User: The target is an IraD/Gp25-like domain-containing protein: MSSLAIKLPLVKDSADGFKTISSLRELIKQNLKMLLLTNKGERVMIPEYGVGMNRFLFSNYDESTFAKIENDILEQASIYMPVVDIIELSFLPSEFSPNGIIIKIAYTIPDIGMKDLLEFTI

The starting design is an antibody Fv: VH: QVQLQESGAGLVKPSETLSLTCGVAGGSIGRKPWSWIRQPPGKGLEWIGEIKPNGGAYYNPSLKSRVTISVDTSKSQFSLKLSSVTAADTAVYYCARLGFNPYEDKPQSYWGQGTLVTVSS VL: DIQMTQSPSILSASVGDRVTITCRASQSVFKLLAWYQQKPGKAPTLVIYDATKLASGVPSRFSGTESGTEFTLTISSLQPDDFATYYCQQNFLNPTTFGQGTKLEIK

Predicted structure:
Amino acid sequence: MSSLAIKLPLVKDSADGFKTISSLRELIKQNLKMLLLTNKGERVMIPEYGVGMNRFLFSNYDESTFAKIENDILEQASIYMPVVDIIELSFLPSEFSPNGIIIKIAYTIPDIGMKDLLEFTI
Amino acid sequence: QVQLQESGAGLVKPSETLSLTCGVAGGSIGRKPWSWIRQPPGKGLEWIGEIKPNGGAYYNPSLKSRVTISVDTSKSQFSLKLSSVTAADTAVYYCARLGFNPYEDKPQSYWGQGTLVTVSS
Amino acid sequence: DIQMTQSPSILSASVGDRVTITCRASQSVFKLLAWYQQKPGKAPTLVIYDATKLASGVPSRFSGTESGTEFTLTISSLQPDDFATYYCQQNFLNPTTFGQGTKLEIK
Repeated sequence: MSSLAIKLPLVKDSADGFKTISSLRELIKQNLKMLLLTNKGERVMIPEYGVGMNRFLFSNYDESTFAKIENDILEQASIYMPVVDIIELSFLPSEFSPNGIIIKIAYTIPDIGMKDLLEFTI
Repeated sequence: QVQLQESGAGLVKPSETLSLTCGVAGGSIGRKPWSWIRQPPGKGLEWIGEIKPNGGAYYNPSLKSRVTISVDTSKSQFSLKLSSVTAADTAVYYCARLGFNPYEDKPQSYWGQGTLVTVSS
Repeated sequence: DIQMTQSPSILSASVGDRVTITCRASQSVFKLLAWYQQKPGKAPTLVIYDATKLASGVPSRFSGTESGTEFTLTISSLQPDDFATYYCQQNFLNPTTFGQGTKLEIK
């Protein structure tokens, strides 16, 4: 197995099912954020892993830069986090930093019909 | 800016198929959660289903045996078919996009004007 | 399925009143809850997203709160334009579900 695949728990109509969904939700957010922030080469055993979003902090914030980032995120997610389907990506300039980027990622976990949003600033 | 418009027959006979089309203008139809929602007269809103990013759809389990939602990217349209209708299916039908706008910091939803479909002999 | 229970079903109020509409989810939807306003013959419009945040163009007299599975929509000083039907919606698990609605009427 070349990637860390998240096995989805069976969702039950009980309090245990809710606790499992809450833990899965947090794990997916952490893994997705890790994927975005890890530079290629940082993982010795998987050198192609990672988007490396921080390397874009000093780039011009234009359509070609965002298209490149978007394509890399989609490719990386399809390989390393196949449990999620990415619905929307949004890149907005930070109001508090001239080079900061606000990243919003809307996604689903199709196997259980769950939806979520990851938002962070770099 | 995105604009949505429903079209289709406003009168459908019992046991036949209700068929509606939503035209999408002012933006790409793309991988968005395009939705169908209905509202019986004087009643609340019921989500029918939405397009998956990969081209299929999620359906409300109460309707899933009778409903099909599909997309035609070349015409910038998506559609609803609801088979074996009864008077209980009489409602205003809306197409919508629910979610955030990637070019704004605050989300906004987009809805068509709605179209009344009556199921009657 | 996640059920959304609104209360009250009908709320009578006067211009200038402060009103609160409550929505309770049958299980956690975290912050993936929206409030919609609907006027007769019109499509719904988004008022609140992510439980507490104002949608684009919505006046600051609208606010949302969240506490566990209970959500509120508050209008601090009613205006004539605010008389409408309000719906909450969870968008955490499919099928996405709406509350049954609260009709806000002029007293």

How does it sit on the target?

Model: All structures and binding effects here are computed and still need testing by experiment. Numbering is sequential along each chain, and antibody residues are marked VH or VL.

The Fv lies across the target's strands. VH K32 forms a salt bridge with target E88, VH P33 meets target I87, and VH F100 rests against target E88, A106 and L117. Target K115 pairs with VH E50 and hydrogen-bonds to VL N91, N94 and the backbone of VL F92. CDR-L1 reaches a helical patch around target S22.

User: What does VH E104D + VL L93D do?

Model: This design is predicted to bind far worse, so the starting design remains the template for further changes. Originally, VH E104 grazes target L92 and K104, and VL L93 lies against target M114. Afterwards, the complex cannot be modelled reliably. Putting a charge beside methionine may spoil a hydrophobic contact, but neither change is tested alone.

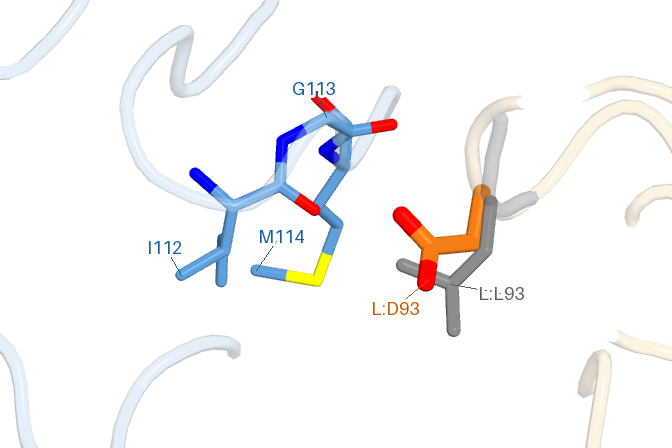
VL L93D is overlaid on the earlier pose near target I112, G113 and M114, with the old side chain gray, the new one orange and target residues blue. In every panel, a dashed line is a polar contact in that particular model; a bond that most other predictions lack is treated as absent in the text.

User: What about VH K32Y?

Model: It is far inferior by the score. Tyrosine cannot keep the salt bridge from this CDR-H1 position to target E88, which may matter in this template. The variant has no dependable placement from which to read new contacts.

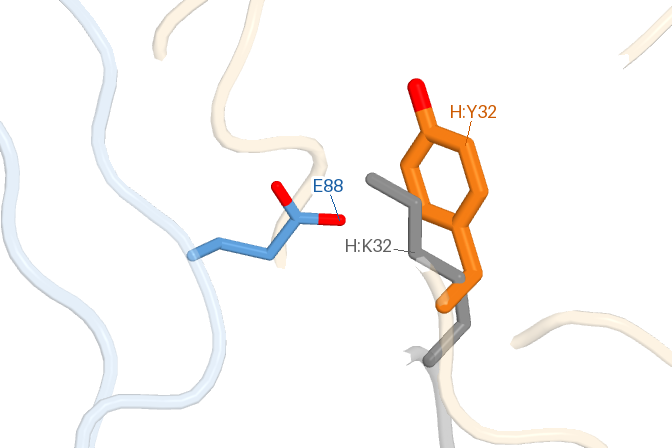
VH K32Y is overlaid on the earlier pose beside target E88.

User: And VL F30L?

Model: This change is expected to reduce affinity sharply. The CDR-L1 phenylalanine lies against target S22 and R25, whereas with leucine the binding arrangement is uncertain. A flat ring may suit the arginine better than a branched side chain does.

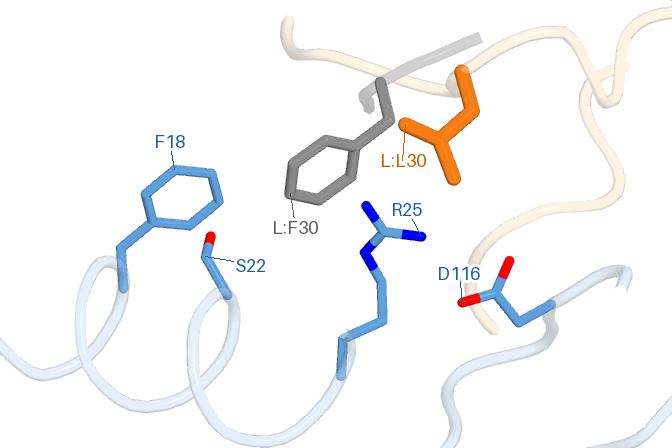
VL F30L is shown with target F18, S22, R25 and D116.

User: How does VL F92D fare?

Model: Predicted binding is much worse. VL F92, in CDR-L3, nestles against target I21 and M114 while its backbone bonds to that of target K115. Aspartate yields no trustworthy pose, plausibly because a small, charged group cannot cover that hydrophobic patch.

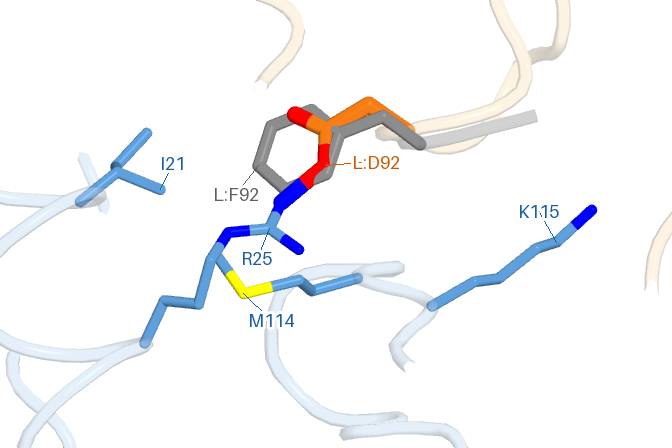
VL F92D appears with target I21, R25, M114 and K115.

User: What happens next door with VL N91D?

Model: The score is essentially level, so the template stays. A hydrogen bond to target K115 becomes a salt bridge with close packing. That lysine already has VH E50 as a partner, so a second acid may only just repay the cost of shedding water.

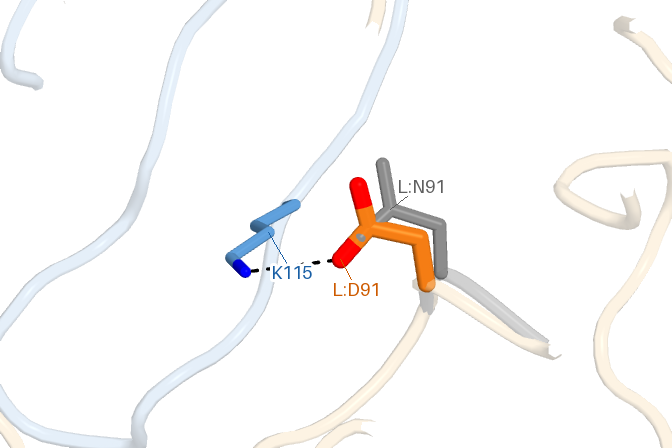
VL N91D is shown beside target K115.

User: What does VH N101I do?

Model: It is expected to enhance affinity, and this design becomes the template. The CDR-H3 asparagine has no consistent partner, while isoleucine reaches target K104 and L117. Covering the leucine and the lysine's hydrocarbon stem probably helps. A salt bridge also appears between VH K52 and target D85.

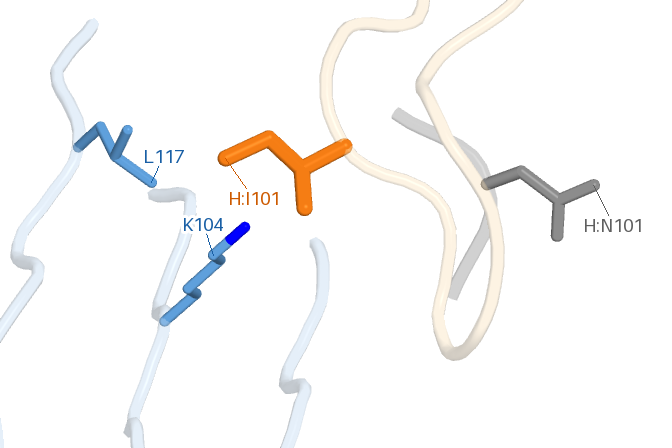
VH N101I is shown with target K104 and L117, the old binder overlaid on the new pose.

User: And VH Y103N in the same loop?

Model: This design is superior by the score and takes over as the template. Tyrosine contacts target E88 and makes a backbone hydrogen bond with target S90; asparagine only brushes them. The benefit may arise elsewhere: VH R97 pairs with target E88, VH P53 meets target D85 and VH F100 reaches target Y107, although the VH K52 bridge is lost.

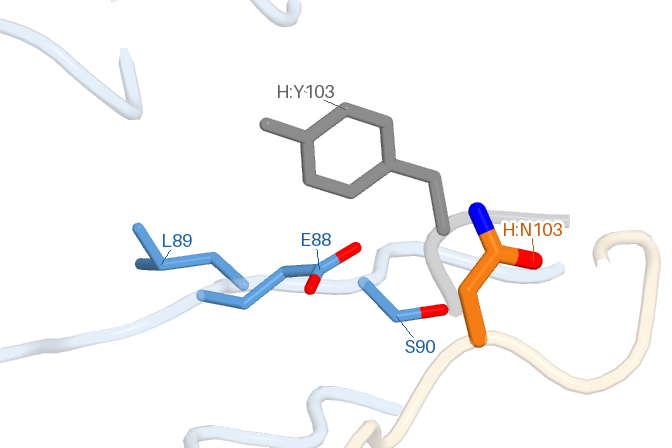
VH Y103N appears with target E88, L89 and S90.

User: What about VH Y58E?

Model: A large reduction in affinity is expected. The CDR-H2 tyrosine covers target loop residues P110 and G113 and hydrogen-bonds to the proline's backbone. Glutamate hardly reaches either, and probably lacks the broad surface this loop favors.

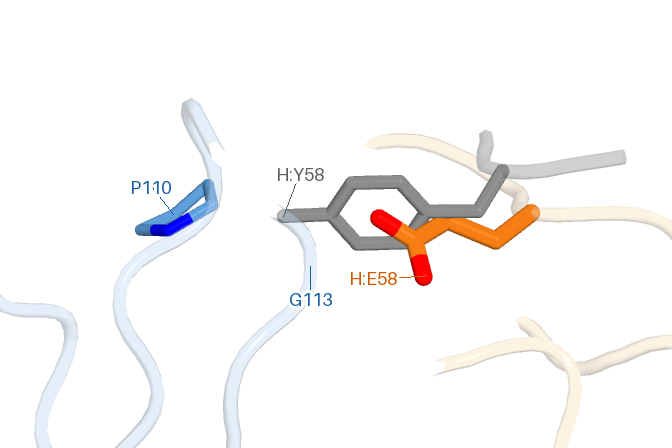
VH Y58E is shown near target P110 and G113.

User: How does VH R31S compare?

Model: It is inferior by the score. Arginine skims target L74, I86 and I87, while serine makes no lasting contact. Such light contacts explain little alone, but the VH R97 bridge to target E88 also disappears, as does some neighboring packing.

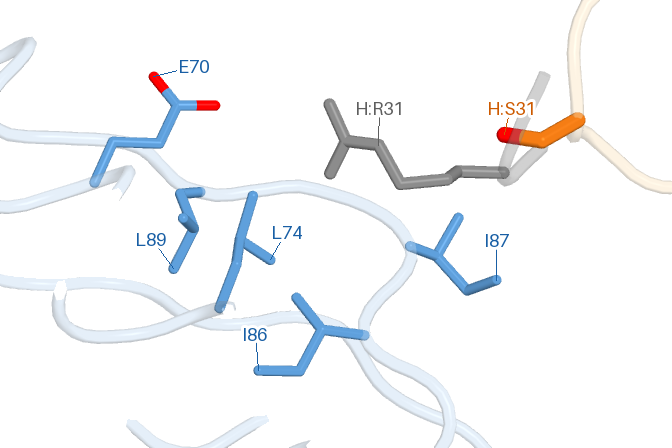
VH R31S is shown with target E70, L74, I86, I87 and L89.

User: What does VH Y58K give?

Model: The design is predicted to bind far worse. Lysine keeps only a glancing contact with target P110, losing the hydrogen bond and the contact with target G113. Since both charges fare badly here, losing the tyrosine is the likely common cause.

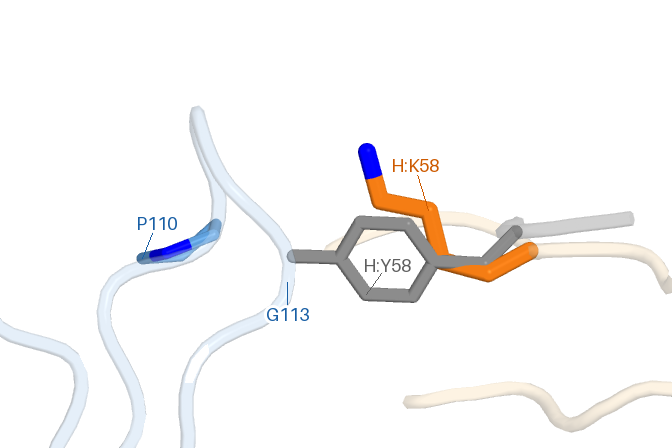
VH Y58K is shown near target P110 and G113.

User: What about VH K32H + VL F30Y?

Model: Together they are predicted to bind better, and both enter the template. By now VH K32 only brushes target I87 and E88; histidine sits against both and hydrogen-bonds to the glutamate. VL Y30 keeps a ring against target R25 and gains a hydrogen bond to target S22, though it leaves target F18.

Elsewhere, VH K52 regains target D85 and bonds to target T108, while salt bridges from VH R97 and VL K53 vanish. The new hydrogen bonds may help, but neither change can be credited separately.

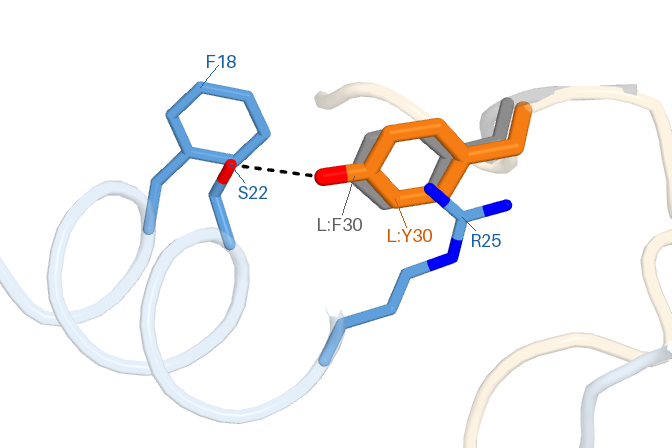
VL F30Y appears with target F18, S22 and R25.

User: And VH P53G?

Model: Expected affinity is about unchanged, so the template keeps proline. Neither residue steadily touches the target in this setting, which may explain the tolerance.

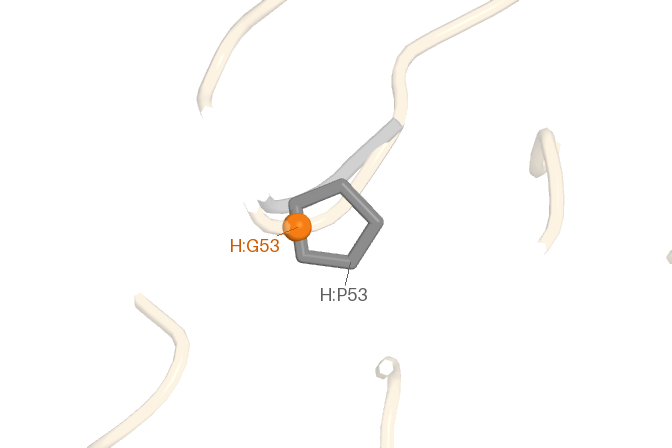
VH P53G is shown with no target residue near enough to draw.

User: How does VH F100Y do?

Model: It is expected to reduce affinity. Phenylalanine fits against target A106, Y107, K115 and D116. Tyrosine keeps target A106 and K115 but trades the other two for target I87, and VL F92 loses target I21. The added hydroxyl may push the ring out of a snug site.

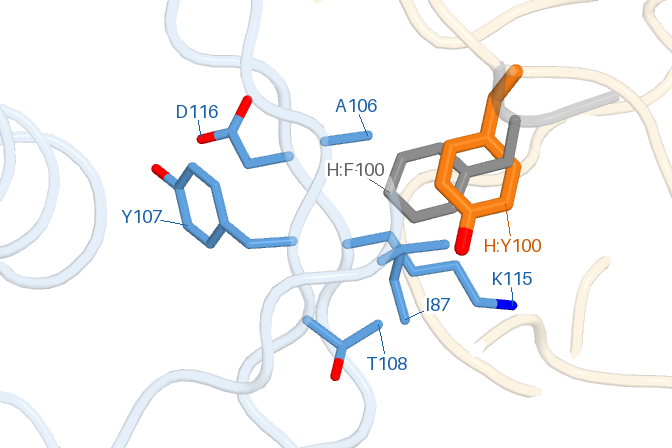
VH F100Y is shown among target I87, A106, Y107, T108, K115 and D116.

User: What does VL N91D do on the current template?

Model: Here it is far inferior by the score. Asparagine already touches target K115, and aspartate again adds a salt bridge. However, VH F100 loses target Y107, VH P102 loses target S90, and VH E104 loses its bridge to target K104. A previously neutral change now seems to unsettle CDR-H3.

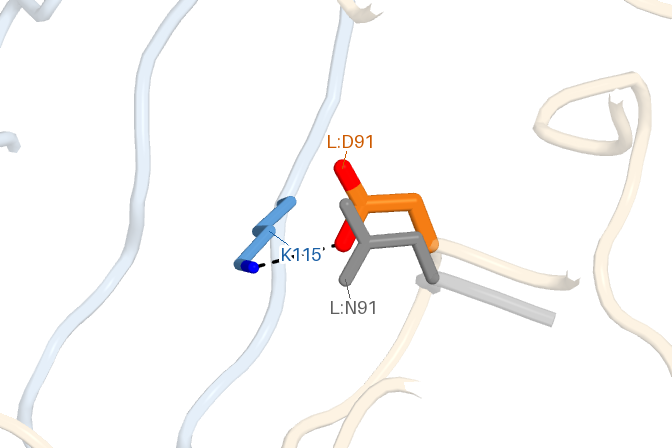
VL N91D is drawn with target K115.

User: Which design is best overall?

Model: The one carrying VH K32H + VH N101I + VH Y103N + VL F30Y is predicted to bind far better than the start, with moderate confidence in its modelled interface.

Its sequence is: VH: QVQLQESGAGLVKPSETLSLTCGVAGGSIGRHPWSWIRQPPGKGLEWIGEIKPNGGAYYNPSLKSRVTISVDTSKSQFSLKLSSVTAADTAVYYCARLGFIPNEDKPQSYWGQGTLVTVSS VL: DIQMTQSPSILSASVGDRVTITCRASQSVYKLLAWYQQKPGKAPTLVIYDATKLASGVPSRFSGTESGTEFTLTISSLQPDDFATYYCQQNFLNPTTFGQGTKLEIK

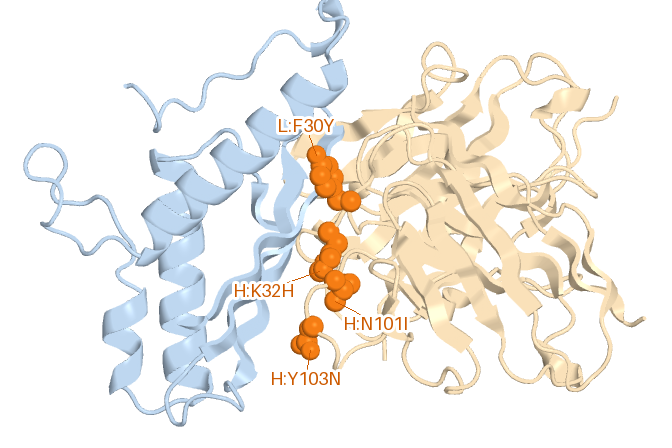
The final complex shows the target in pale blue, the binder in pale orange and side chains that differ from the start as orange spheres.

User: What does this target want from a binder?

Model: The predictions favor aromatic rings at the main contacts: phenylalanine at VH 100 against the strands and at VL 92 by target I21 and M114, tyrosine at VH 58 over the loop, and a ring at VL 30 beside target R25. They also favor isoleucine at VH 101, asparagine at VH 103, arginine at VH 31, and the hydrogen-bonding combination of VH H32 and VL Y30. In the best model, VH E50, K52 and E104 supply complementary charges for target K115, D85 and K104, respectively.

They argue against replacing those rings with charged or aliphatic side chains, adding a hydroxyl at VH 100, or placing tyrosine at VH 32. Aspartate at VL 91 is neutral at best, so an extra salt bridge needs weighing against the contacts lost around it.